# Reading an interface: a minibinder against a DUF4440 protein

A surface that mixes greasy and charged groups poses a chemical problem. Nonpolar side chains gain from being covered, but charges and backbone groups lose their water in the process and need new partners. Our target, a DUF4440 domain-containing protein from Pseudoxanthomonas, offers such a mixture across its strands and loops, along with a hydrophobic stretch near its N-terminus.

Target sequence: MKWTMRTSIALLLVFACGIAEARPVDADADFSAFLSRWREAIVANDAEAVAGMTQVPFLFEGEPRDRADVARTVVPALLTSDVRRCLHTAPPLREDDRYVLSCVPYLFYLGRIDGQWRWVEFAADGEG

Starting binder, 93 residues: GLSDRDLELVEDVIREDVRNAEQLLGSEPDLLRRGNRYRLIFDPDEPVELLDGERFDGPVIVVVDVEDDDELDISLYFSEGIDSRVVPHTVRR

A model of the two together, with the target as the first chain:
């Protein structure tokens, strides 16, 4: 089955630049403050601070992880130097009630739990 | 849902469209998939200027949701820092 090319990504890019109005995606002030703190911990490679901003239990390698495991196991495994560099600048995209940062090969989900923003989930490329 | 063969066919179509976008934006994108959602992350050679004169010097991210055999929902995000603008569009066969 092949998609017919009625509208291509390239045509949408030209359309958006030429005639379509883009609408703003407003950032929550609380989210902006959280993102700054989360990125600061990541750049500093501070696994304990990152774990403190992580919702637990956190699913990693099929296992629910507590906060000590996030700091000891999850952060060192996922937040390699390349991923940390990407997370510093990757734009957060609002998707429903969460924000998503895309840093190949991973997706990072930030969500609000009981009024507080936290790192709630990750996914690897090709899941689902 | 999508079978492995269906996903391969969708990826082929997306990659064909991506070649045209590469020429416009001057970069080959990174591609991420989760389920039926694809993300194409472009890092343009030059800032993108929209119709209202607003400029964005960050990544352009194209999110493609495959809803069924004949419907794609496409959203284009133009970003700079935490600020972004979105252009949503639905494509039907």
């Amino acid at each position: 089955m092949k998609w017919t090319m009625r509208t291509s990504i390239a045509l949408l890019l030209v359309f958006a630049c030429g005639i379509a109005e883009a609408r703003p995606v407003d950032a929550d002030a609380d989210f902006s403050a959280f993102l700054s703190r989360w990125r600061e911990a990541i750049v500093a490679n501070d696994a304990e601070a990152v774990a403190g901003m992580t919702q637990v239990p956190f699913l990693f390698e099929g296992e629910p992880r507590d906060r000590a495991d996030v700091a000891r196991t999850v952060v060192p495994a996922l937040l390699t130097s390349d991923v940390r560099r990407c997370l510093h600048t990757a734009p957060p995209l609002r998707e429903d009630d969460r924000y998503v940062l895309s840093c190949v090969p991973y997706l990072f989900y930030l969500g609000r739990i009981d009024g507080q923003w936290r790192w709630v989930e990750f996914a690897a490329d090709g899941e689902g | 849902g999508l079978s492995d063969r269906d996903l391969e066919l969708v990826e082929d179509v997306i990659r064909e469209d991506v070649r045209n976008a590469e020429q416009l934006l001057g970069s080959e994108p990174d591609l991420l998939r989760r389920g039926n959602r694809y993300r194409l992350i472009f890092d343009p050679d030059e800032p993108v200027e929209l119709l209202d004169g607003e400029r964005f010097d960050g990544p352009v991210i194209v999110v493609v949701d495959v809803e069924d055999d004949d419907e794609l929902d496409i959203s284009l995000y133009f970003s700079e820092g935490i600020d972004s603008r979105v252009v949503p569009h639905t494509v039907r066969r």

Every structure and binding effect here comes from a prediction model, so each is a plausible guess and none is a measurement.

At the start, binder residues 30 to 41 meet the target between E95 and G128. Other parts of the binder touch target P91 to L93 and the N-terminal segment, roughly M1 to V25. Each variant is built on the incumbent, the best design so far, and compared with it. Swaps always refer to the binder and come in pairs, which limits what we can attribute to either one.

## 1. V86P and V91I

With V86P and V91I, predicted binding is stronger. Binder V86, in the last strand, had a backbone hydrogen bond to target R23 and touched target V25. Proline, which has no backbone NH, rests on target L93 instead. The longer I91 trades target T7 for L12, A16 and I19. The new nonpolar contacts may help, but the pose also shifts, so neither swap can claim the credit. Both pass into the new incumbent.

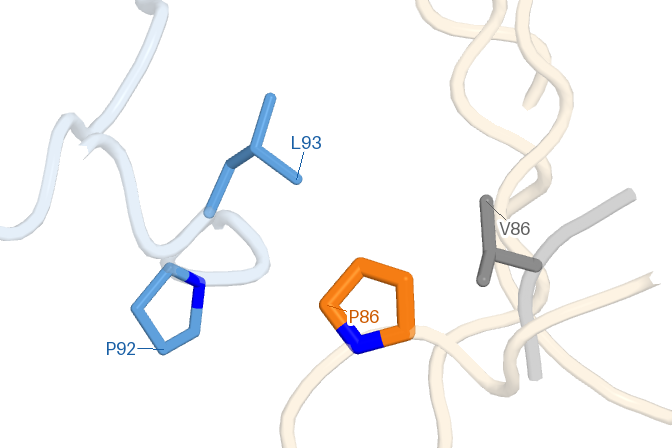
V86P near target P92 and L93, with the old binder laid onto the new pose; in the close-ups, old side chains are gray, new ones orange and target residues blue. Throughout, dashed lines are the polar contacts of just the one model drawn; the text goes by what most predictions agree on, which may be fewer bonds.

## 2. R34K and L72S

The modelled interface deteriorates with R34K and L72S. In the binder's first strand, K34 keeps the salt bridge to target E121 and still touches L107 and A123, but loses arginine's hydrogen bond and packing with Y109. Lysine preserves the charge without the broad guanidinium group, which may matter here. S72 also gives up leucine's contacts with target T4 and M5, and the pose moves.

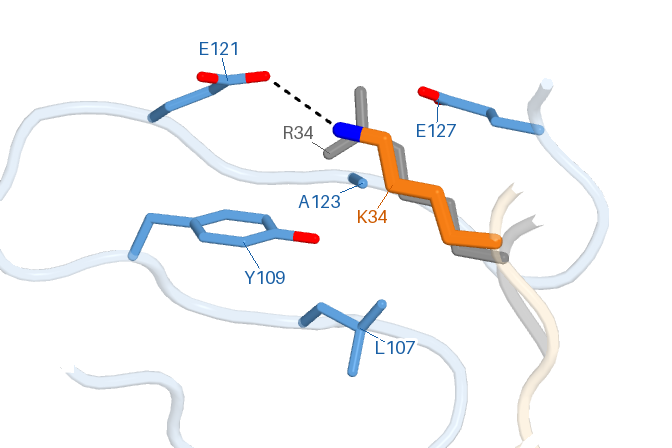
R34K among target L107, Y109, E121, A123 and E127.

## 3. V87D and T90M

V87D and T90M make predicted affinity much lower. Both lie in the binder's last strand, where V87 only grazed target R23 and T90 touched target I19. Neither replacement finds a steady partner, and the binder shifts, losing contacts with target W3. Aspartate is a poor strand former, which could contribute, but the small local losses hardly explain so large a drop.

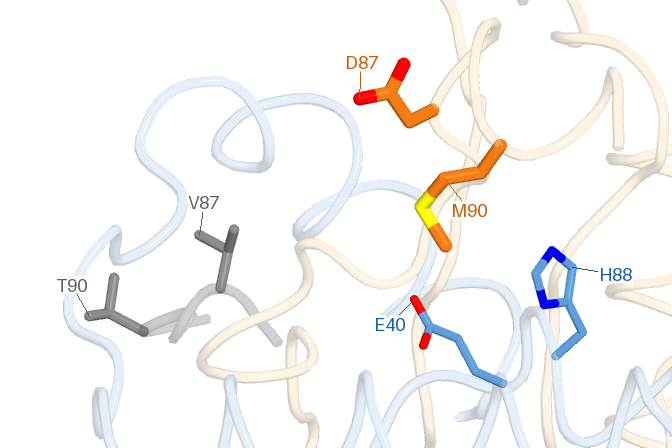
V87D and T90M with target E40 and H88, the old binder laid onto the new pose.

## 4. R37Y and F78Y

The variant carrying R37Y and F78Y is expected to be a much weaker binder. R37, in the binder's second strand, formed a salt bridge with target E95, which neutral tyrosine cannot reproduce. F78 lay against target A16, whereas Y78, with its added hydroxyl, has no lasting contact. The pose shifts too. Losing the charge pair is a plausible cause, though it is not isolated.

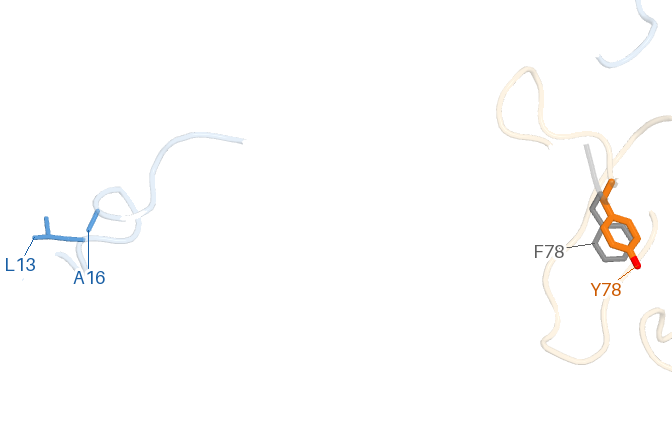
F78Y beside target L13 and A16.

## 5. D70N and L72Q

After D70N and L72Q, the modelled interaction gets weaker. Binder D70, in a loop, and L72, in a strand, both made backbone hydrogen bonds to target T4, and they touched M1 and M5 respectively. In the shifted pose, their replacements merely brush target K2 and W3. Polar glutamine probably suits a methionine neighbour less well than leucine does.

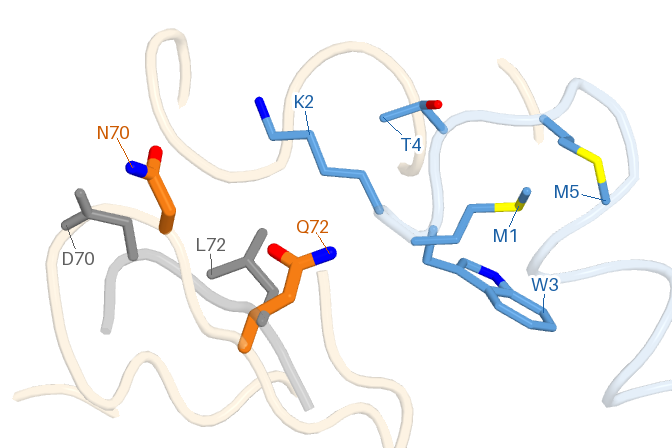
D70N and L72Q along target residues M1 to M5.

## 6. N20L and P86V

Predicted binding is weaker with N20L and P86V. Leucine at binder loop position 20 turns a glancing contact with target A10 into proper packing. V86 recovers its contacts with target R23 and V25 but leaves L93, and the pose shifts. Together with variant 1, this suggests that proline is useful at 86, although the accompanying swaps prevent a clean test.

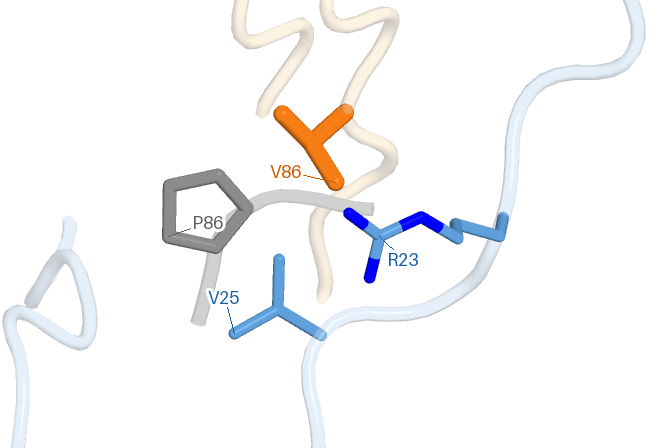
P86V with target R23 and V25, the old binder laid onto the new pose.

## 7. L72F and R85M

L72F and R85M lower the predicted affinity. Binder strand residue R85 had no steady partner, while M85 settles against target F31, P92 and Y99, a reasonable setting for methionine. F72, however, loses target T4 and M5 and scarcely reaches R6. New contacts in one place evidently need not improve the whole. The incumbent remains the design from variant 1.

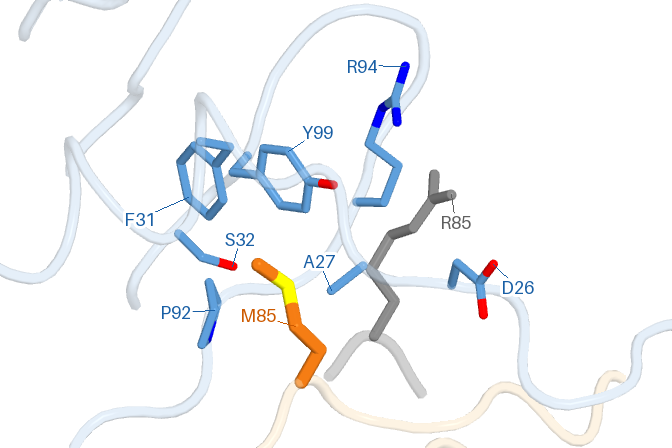
R85M with target residues including F31, P92 and Y99.

## 8. L2V and R33F

With L2V and R33F, predicted binding is far weaker, and the model cannot place the binder confidently. Binder L2 had touched target W3. R33, in the first strand, had hydrogen-bonded through its backbone to target D125 and G126, and through its side chain to the backbone of G126 and G128. A phenyl ring cannot make those side-chain bonds, a likely but unproven reason for the drop.

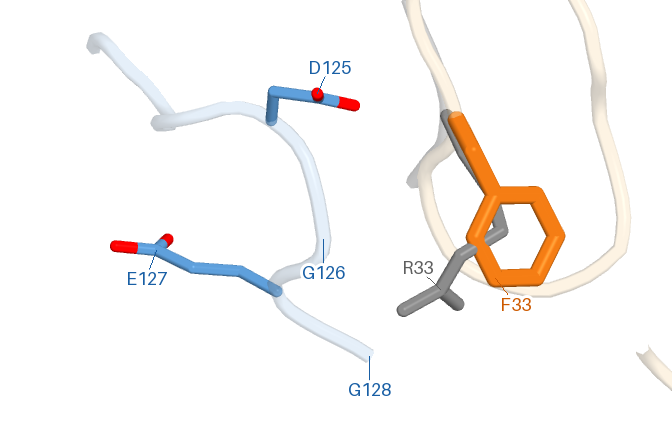
R33F beside target D125, G126, E127 and G128.

## 9. G26R and I91V

The modelled interface improves with G26R and I91V. Position 26, in the binder's second helix, has no steady target contact as glycine or arginine. Returning to V91 gives up target L12, A16 and I19. As the pose shifts, contacts with target W3 also go, while binder I82 gains target S32 and P92. The swapped residues' contacts do not explain the gain, but they suggest that gripping the N-terminal segment is optional. This variant becomes the incumbent.

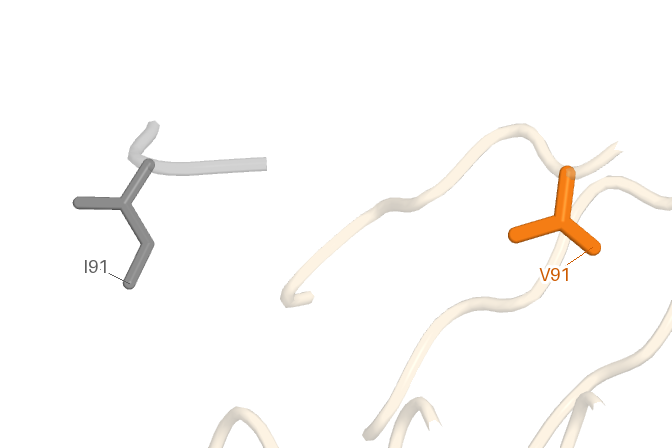
I91V, with the old binder laid onto the new pose and no target residue close enough to draw.

## 10. G35R and D83G

G35R and D83G give a much weaker modelled interaction, with no reliable pose. G35, in a binder loop, shared a backbone hydrogen bond with target E127, while D83 had no steady contact. Glycine can adopt backbone angles that other residues resist, so arginine may distort this loop despite the attractive acid nearby. A new glycine at 83 could also loosen the binder's last strand.

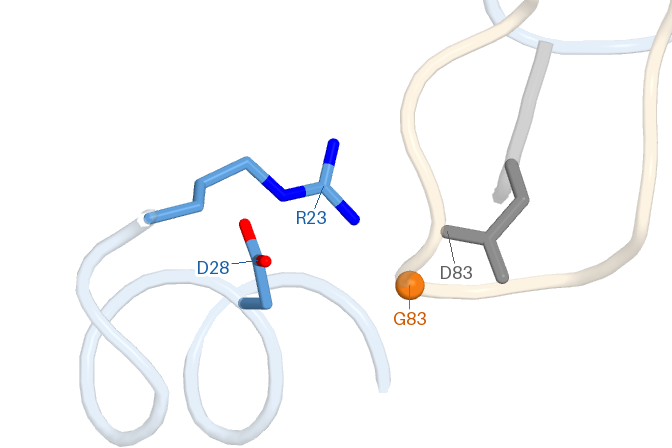
D83G near target R23 and D28, the variant laid onto the earlier design's pose.

## 11. R34M and G35S

Predicted affinity falls sharply with R34M and G35S, and the binder's placement becomes uncertain. Methionine could mimic the greasy stem of binder R34 against target L107 and A123, but not its salt bridge to E121 or its hydrogen bond to Y109. Serine again removes the glycine that bonded to target E127. Either loss could be responsible.

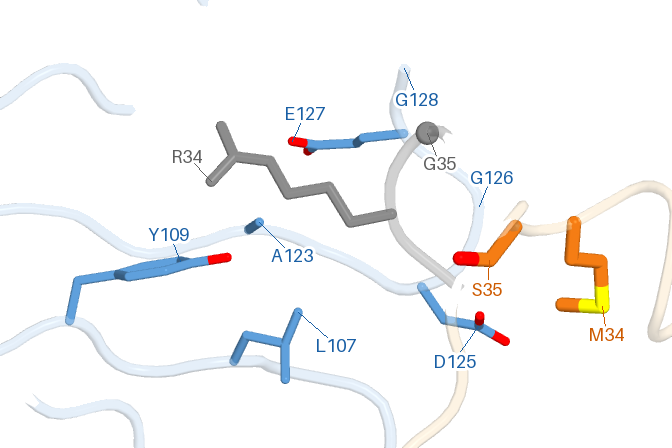
R34M and G35S near target L107, Y109, A123 and D125 to G128, the variant laid onto the earlier design's pose.

## 12. R37H and R39K

The modelled interface deteriorates greatly with R37H and R39K. Both arginines, in the binder's second strand, formed salt bridges with target E95. K39 keeps its bridge and its contact with target L107, and adds a hydrogen bond to S102. Shorter, mostly neutral H37 hardly reaches E95. Binder R33 and G35 also lose hydrogen bonds to target G128 and E127. As in variant 4, a long cation at 37 appears valuable.

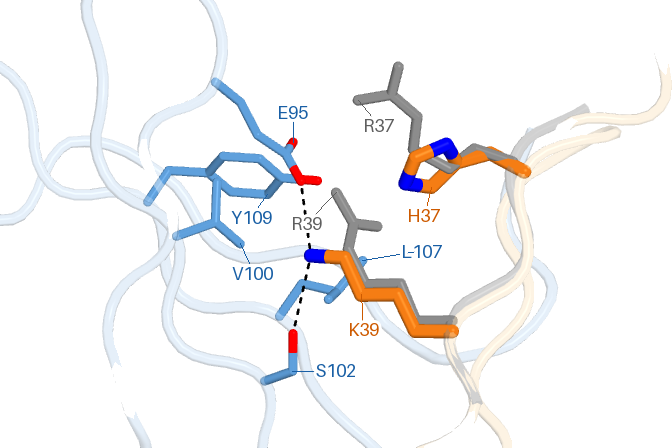
R37H and R39K with target E95, V100, S102, L107 and Y109.

## 13. D30E and L32F

A much weaker binder is expected from D30E and L32F, for which no trustworthy pose emerges. In the binder's first strand, D30 touched target V104, and L32 nestled among target S102, V104, P105, L107 and D125. Both swaps keep the chemical class but add size, so crowding is a reasonable inference.

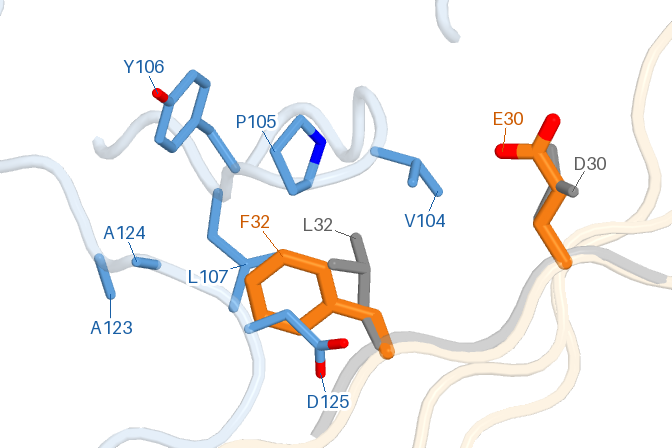
D30E and L32F near target V104 to L107 and A123 to D125, the variant laid onto the earlier design's pose.

## 14. S27P and Y77M

S27P and Y77M raise the predicted affinity. Binder loop position 27 makes no steady target contact before or after, though proline may stiffen the approach to the first strand. At strand position 77, methionine lies on target L93 as tyrosine did, and its flexible chain may fit better. Binder L32 additionally reaches target Y106. Credit cannot be divided, and both swaps join the incumbent.

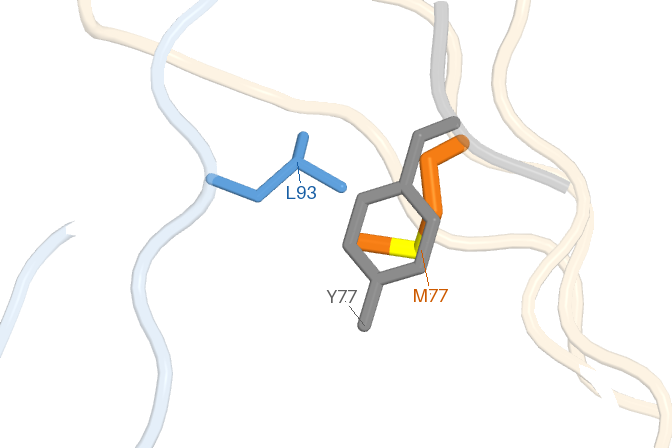
Y77M against target L93.

## 15. L51D and S79F

With L51D and S79F, predicted binding is essentially unchanged. Binder loop position 51 has no steady partner either way. At strand position 79, phenylalanine keeps serine's contact with target P91 and extends to L93, but binder I61 loses its own contact with L93. The gain and loss may cancel, and the incumbent stays.

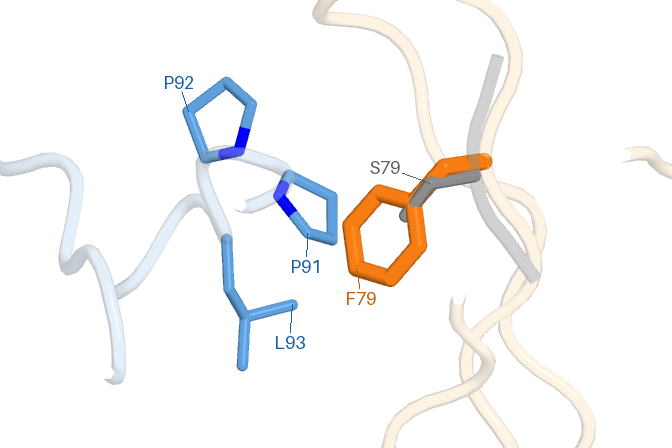
S79F beside target P91, P92 and L93.

## 16. R33Y and F56L

The modelled interaction gets much weaker with R33Y and F56L. Binder Y33 keeps the backbone hydrogen bonds to target D125 and G126 but lacks arginine's side-chain bonds to G126 and G128. Binder R34 also stops packing against target Y109. Strand position 56 has no steady target contact with either residue, although an effect on folding is possible. This echoes variant 8, suggesting that an aromatic ring is a poor substitute for R33.

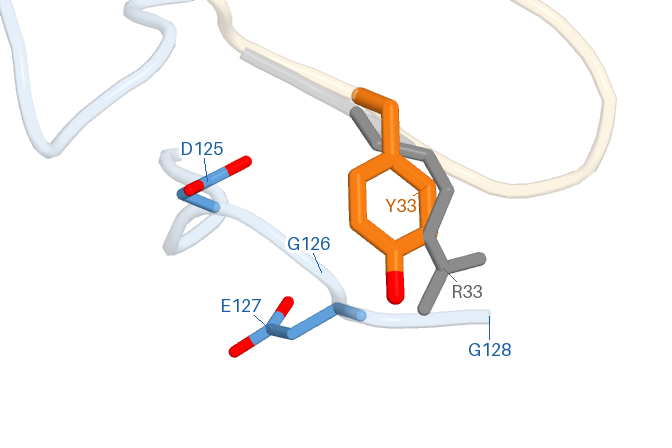
R33Y alongside target D125 to G128.

## What this target wants

The best design is variant 14, which differs from the start by G26R, S27P, Y77M and V86P. Its predicted binding is far stronger than the starting design's, and its interface is modelled with confidence.

Final sequence: GLSDRDLELVEDVIREDVRNAEQLLRPEPDLLRRGNRYRLIFDPDEPVELLDGERFDGPVIVVVDVEDDDELDISLMFSEGIDSRPVPHTVRR

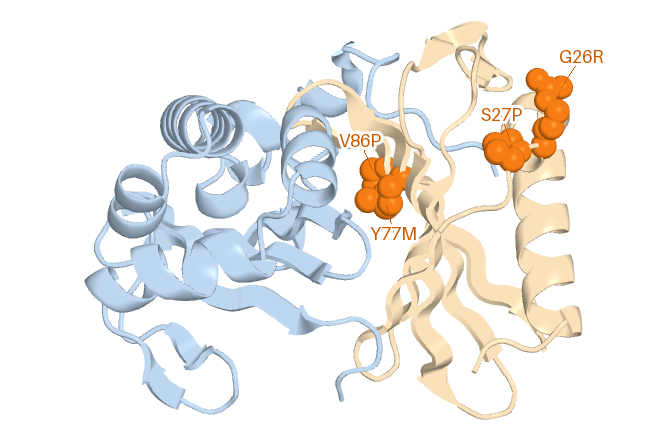
The final complex, with the target pale blue, the binder pale orange and side chains that differ from the start shown as orange spheres.

Bearing in mind that the swaps were paired, the predictions favor keeping binder residues 30 to 39 intact. That means compact D30 against target V104, and leucine at 32 in the largely nonpolar patch from V104 to L107. It means arginine at 33 for the backbone of target G126 and G128, arginine at 34 for Y109 and E121, and glycine at 35 beside E127. Target E95 is best met by long cations at binder 37 and 39.

They also favor nonpolar cover nearby: binder I61 and M77 on target L93, P59 near P91, and I82 against F31, S32 and P92. Prolines at binder 27 and 86 and arginine at 26 accompany predicted gains without steady target contacts in the final model.

The predictions argue against aromatics at binder 33, extra bulk at 30 and 32, a side chain at 35, and removing the charge at 34 or 37. They give little reason to chase the target's N-terminal segment, which the best design does without.